# Fitting a nanobody to an acyl carrier protein

Picture a patch of helices and adjoining loops, with hydrophobic side chains in the middle and acidic ones at the edges. This was the surface our nanobody covered on its target, an acyl carrier protein from Actinomycetes.

The target: MWDAQFEDILRGFLPFIEPDEELGADASLRDLGLDSLGTVELLALLEGTYGVRFVDDALTMETFATPATLWKTLTQMT

The starting nanobody: QVQLVESGGGLVQAGGSLRLSCAASGSISSANFVGWYRQAPGKQRELVAAIFRRGTIVYADSVKGRFTLSRDNAKNTVYLQMNSLKPEDTAVYYCNVGARFGYWGQGTQVTVSS

Backbone model:
Amino acid sequence: MWDAQFEDILRGFLPFIEPDEELGADASLRDLGLDSLGTVELLALLEGTYGVRFVDDALTMETFATPATLWKTLTQMT
Amino acid sequence: QVQLVESGGGLVQAGGSLRLSCAASGSISSANFVGWYRQAPGKQRELVAAIFRRGTIVYADSVKGRFTLSRDNAKNTVYLQMNSLKPEDTAVYYCNVGARFGYWGQGTQVTVSS
């Protein structure tokens, strides 16, 4: 379970999610439109918002696969 | 299709203030992302400030405490109040709706002299 601020930011990088569509924990972020450039920008915003720094071990394809994996990795850095 | 027009740029001395406006031709209240980017000569474009659909506002670390983003949904307009300006803030500022896959304005030049 992630907080509302995380979801609000994440939805801003998912052009294919509908405004009222539920963001499932296992939803594919790539299928919802997150690309490599969007990922870099999302990473920077999350680092600034949560006061964290994603280290090399956290920067994997699996980290940015779903909302749950991204949230888990983010909370491990705090 | 949404058209965006930036205004409010100009030349200002360090320590001064400017207010940028971005007028949209359509509703921006349902957009997942509305924000300002800037690009200085020879540098990559960087996000300055954004407001997300549900009200979350984020700022780049370099402008926190100096810049304030606000939105007037009735006027379909987003504002960036820039205070305590530094020469490092010199750039073309672009309004954006929808982030990478969205719409961009033409840009407005901000020049901060020392």

Nothing here was measured: the structures were predicted, and each substitution's effect was inferred from them. Every candidate was built on the best design so far, which I'll call the reference. Substitutions were all in the binder, and numbering is sequential along each chain rather than by antibody convention.

## F101G

We began in CDR3, where F101 rested on target P15. Next to the reference, this candidate was predicted to bind better, and it took over. Glycine made no steady contact, but binder F33 now reached target G12, so losing the ring may have let the loops settle closer.

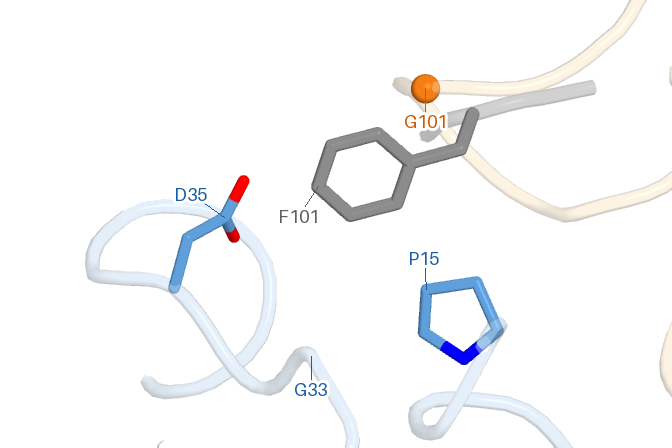
F101G near target P15, G33 and D35, with the old side chain gray, the new orange and the target blue. In every panel, a dashed line is a polar contact in that particular model; the text goes by what most predictions agree on, which may be fewer bonds.

## R54G and A99Y

In CDR2, R54 formed a salt bridge with target E7 and lay against D8 and R11, while A99 in CDR3 grazed target G12, F13 and E41. The prediction flagged a possible affinity loss. The bridge vanished, although tyrosine hydrogen-bonded to E41, and neither substitution could be blamed alone.

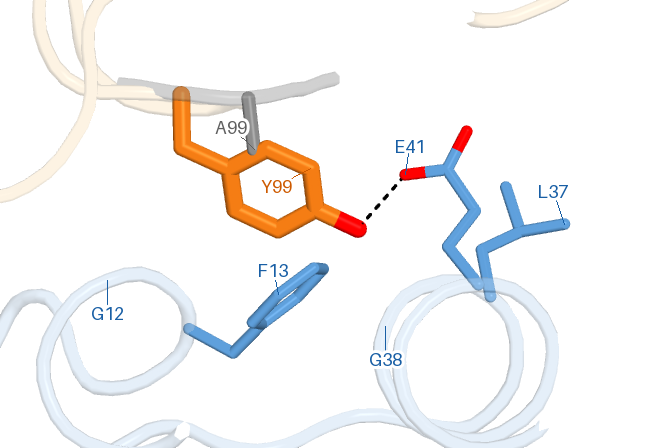
A99Y among target F13, G38 and E41.

## F33M, F52W and R54S

F33 in CDR1 touched target G12 and F13, F52 in CDR2 nestled among target D8, I9, G12, F13 and L45, and R54 bridged to E7. Predicted engagement faded sharply. No reliable pose emerged; tryptophan may have been too bulky, but three things had changed together.

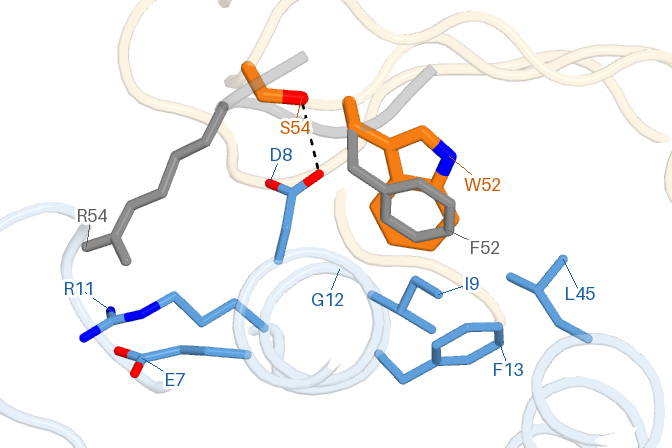
F52W and R54S near target E7, D8, I9, F13 and L45.

## R54H

Besides attracting target E7, R54 sat near the like-charged target R11. Compared with the reference, the histidine candidate showed a computed loss of affinity. It kept D8 but lost the bridge, and binder R53 left target P19, which perhaps outweighed any eased repulsion.

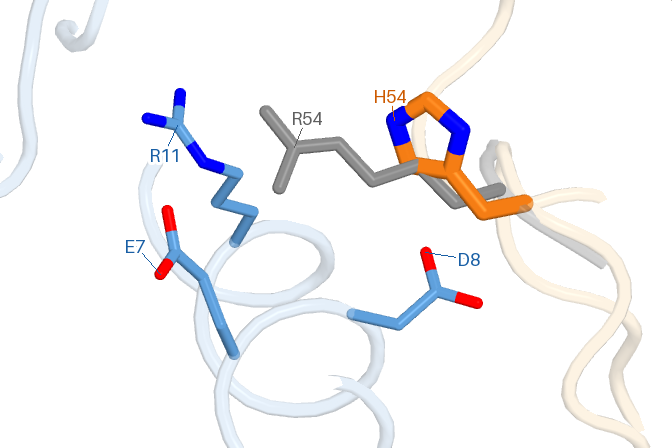
R54H beside target E7, D8 and R11.

## R54D

What about reversing that charge beside target E7, D8 and R11? This candidate was predicted to bind far worse. It found no dependable pose, plausibly because the target's two acids repelled aspartate.

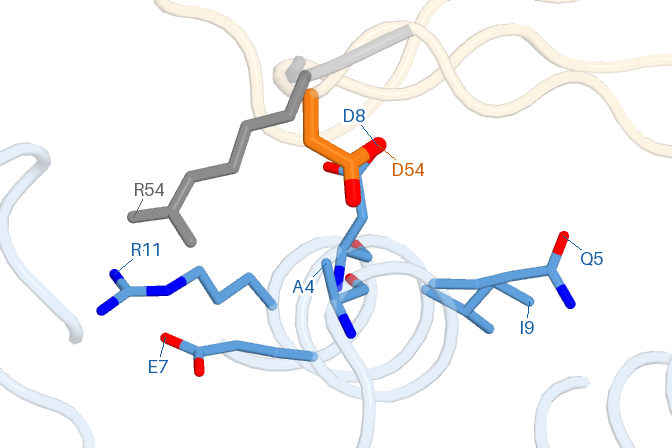
R54D laid onto the earlier design's pose, near target E7, D8 and R11.

## R100Y

In CDR3, R100 formed a salt bridge with target E41. The modelling flagged a possible drop in affinity. Tyrosine touched target F13 and L37 and hydrogen-bonded to E41, apparently a poor trade for the charge pair.

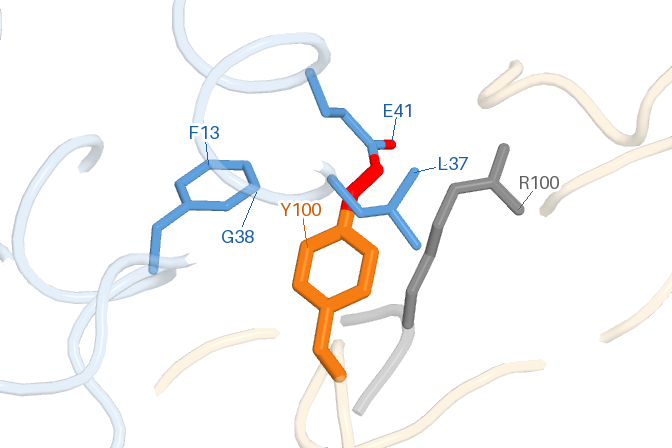
R100Y near target F13, L37 and E41.

## R53F

R53 in CDR2 leaned on target P19 and made a backbone hydrogen bond with D8. With phenylalanine, predicted engagement weakened. The bond survived but the P19 contact did not, perhaps because a rigid ring lacked arginine's reach.

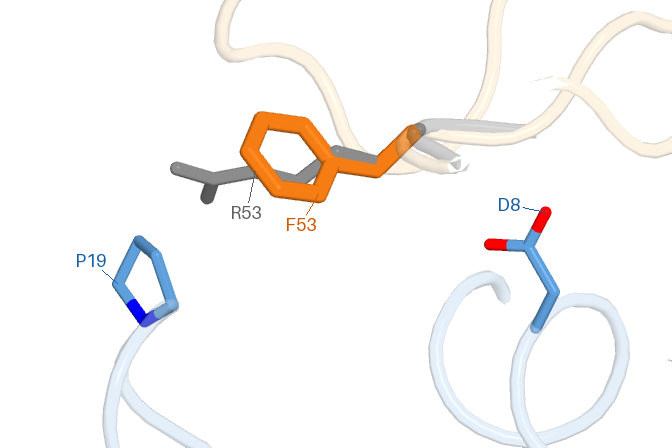
R53F with target D8 and P19.

## F52Y and G55D

F52 occupied the hydrophobic patch, and nearby G55 made a backbone hydrogen bond with target D8. Against the reference, computed affinity fell steeply. The binder changed pose, with tyrosine on target V40, L43 and A44 and bonded to E47. A buried hydroxyl or an acid beside D8 could have disfavored the original site.

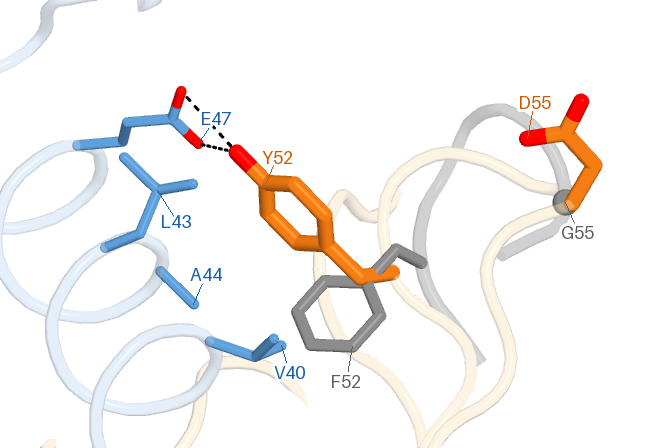
F52Y and G55D near target V40, L43, A44 and E47, with the old binder laid onto the new pose.

## N32K and R53H

N32 in CDR1 hydrogen-bonded to the backbone of target R11, and R53 touched target P19. This candidate was predicted to bind about equally well, so the reference stayed. Lysine bonded to the backbones of target L14, P15 and I17 while histidine lost P19, possibly an even exchange.

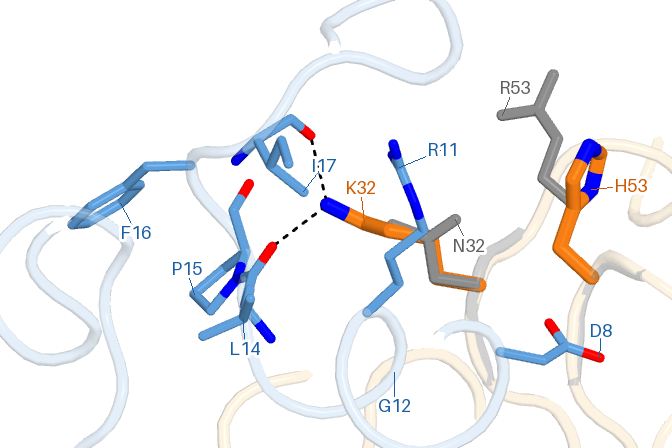
N32K and R53H near target D8, R11, L14, P15 and I17.

## R54G and V58A

R54 held its bridge to target E7, and V58, further along CDR2, pressed on target I9 and L45. The prediction flagged a possible affinity gain, and both substitutions were carried forward. Glycine kept the backbone bond with D8, alanine kept L45, and binder framework residue L47 reached target E41. So the bridge was dispensable here. Smaller residues may have allowed closer seating, though neither was tested alone.

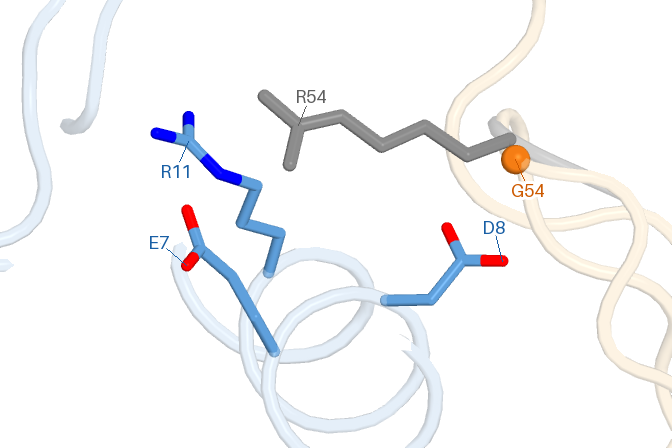
R54G beside target E7, D8 and R11.

## F52V and R100Y

F52 still filled the hydrophobic patch, while R100 touched target L37 and paired with E41. Modelled engagement dropped drastically. No convincing pose appeared. Valine probably underfilled the patch, although R100Y had already fared poorly alone.

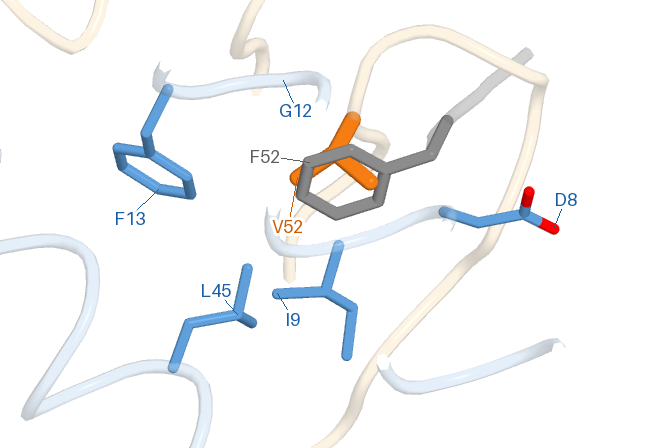
F52V facing target I9, G12, F13 and L45.

## F52Y, G55K and T56H

Alongside F52 in its patch, binder G55 and T56 hydrogen-bonded to target D8, with T56 also touching Q5 and I9. This candidate showed a large predicted loss of affinity. The pose shifted, tyrosine again found target E47, and the substituted residues abandoned D8. That recurrence cast suspicion on the hydroxyl without isolating it.

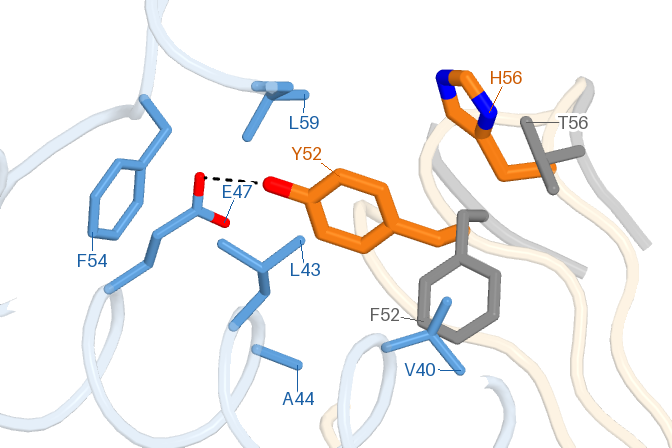
F52Y and T56H near target V40, L43 and E47, with the old binder laid onto the new pose.

## A99Y

By now A99 merely brushed target G12. The tyrosine candidate was predicted to bind better and became the reference. Its ring met target F13, its hydroxyl bonded to E41, and binder R100 switched from E41 to target D35. Notice that A99Y with R54G had lost earlier. These candidates differed only by V58A, suggesting that the smaller residue at 58 helped the combination fit.

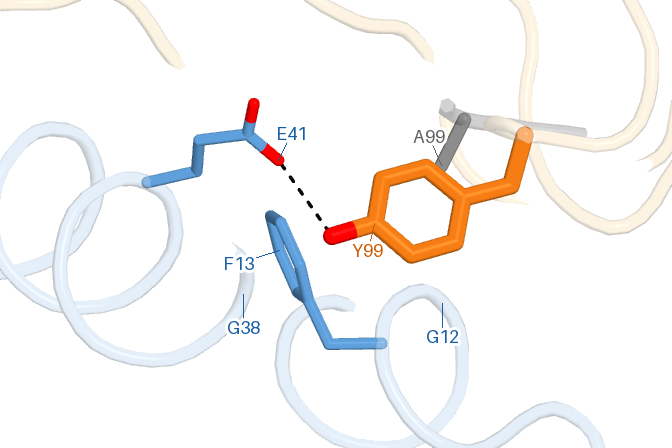
A99Y near target G12, F13, G38 and E41.

## Y99L

Y99 contacted both target F13 and E41. Leucine was flagged as possibly neutral for predicted affinity, and tyrosine stayed. Leucine kept F13 while binder R100 regained E41, perhaps compensating for the missing hydrogen bond.

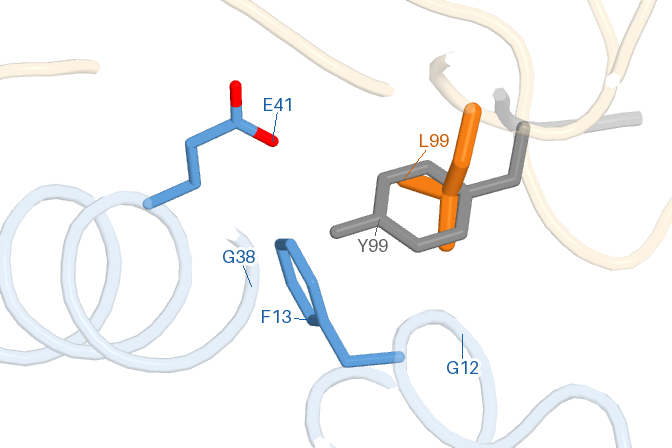
Y99L near target G12, F13, G38 and E41.

## F52M, T56N and Y59K

F52 and T56 gripped the target helix around D8 and I9, while binder Y59 skimmed target A44, L45, G48 and T49. Predicted engagement fell away sharply. In an altered pose, methionine touched F13, E41 and L45, and the other two made only glancing contacts. CDR2 had apparently lost its anchorage.

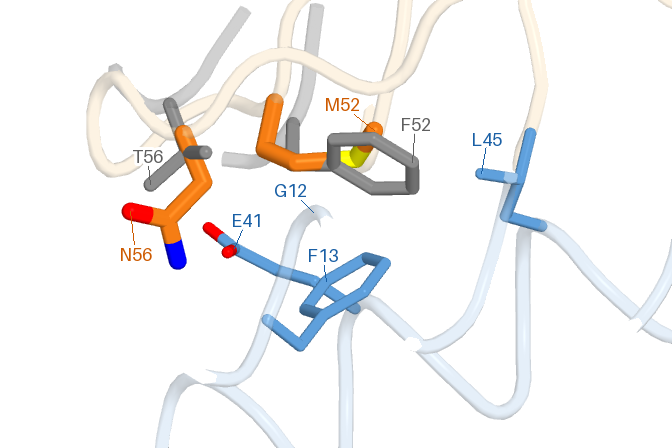
F52M and T56N near target G12, F13, E41 and L45, with the old binder laid onto the new pose.

## N32R, I57T and G98K

N32 now only grazed target G12, and neither I57 in CDR2 nor G98 in CDR3 made steady contact. This candidate showed a computed gain in affinity and replaced the reference. Arginine bonded to the backbone of G12 and lay against target P15, lysine brushed G12, and threonine found no lasting partner. Arginine's reach may have helped, but binder Y99 lost F13 and E41 and binder R100 lost D35, so the contacts did not fully explain the gain.

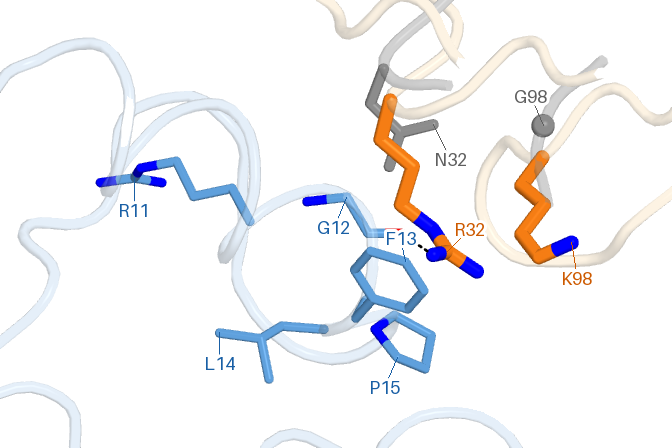
N32R and G98K near target G12, F13 and P15.

## G55N

G55 made its backbone hydrogen bond with target D8. With asparagine, the binder was predicted to bind about as well, leaving the reference unchanged. The bond persisted, presumably because it needed no particular side chain.

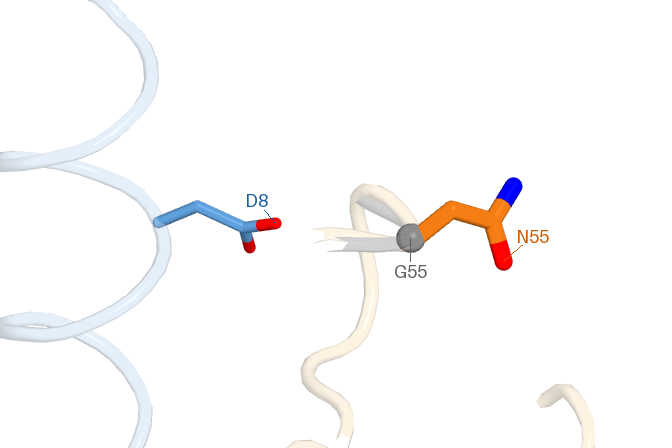
G55N beside target D8.

## What the predictions favored

The best design carried N32R, R54G, I57T, V58A, G98K, A99Y and F101G. It was predicted to bind far better than the start, with a confidently modelled interface.

Its sequence: QVQLVESGGGLVQAGGSLRLSCAASGSISSARFVGWYRQAPGKQRELVAAIFRGGTTAYADSVKGRFTLSRDNAKNTVYLQMNSLKPEDTAVYYCNVKYRGGYWGQGTQVTVSS

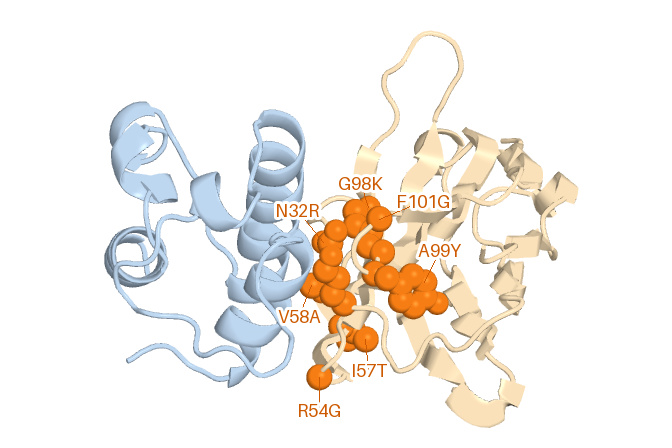
The final complex, with the target pale blue, the binder pale orange and side chains that differ from the start as orange spheres.

So what did this target want? The predictions favored a CDR2 anchor: phenylalanine at 52 against target I9, G12, F13 and L45, with the backbone of binder residues 54 to 56 and the threonine at 56 holding target D8. From the framework, Y37 and L47 met target E41 and L45, and K64 bonded to the backbone of target G48, though these were never varied.

Around that core, they favored arginine at 53 and 100, glycine at 101, and glycine at 54 paired with alanine at 58. On that background, tyrosine or leucine suited 99, and arginine at 32 came within a favorable trio. They argued against an acid at 54, against the aromatics tried at 53 and 100, and above all against replacing F52: every candidate that did so fared far worse, though each carried other substitutions too.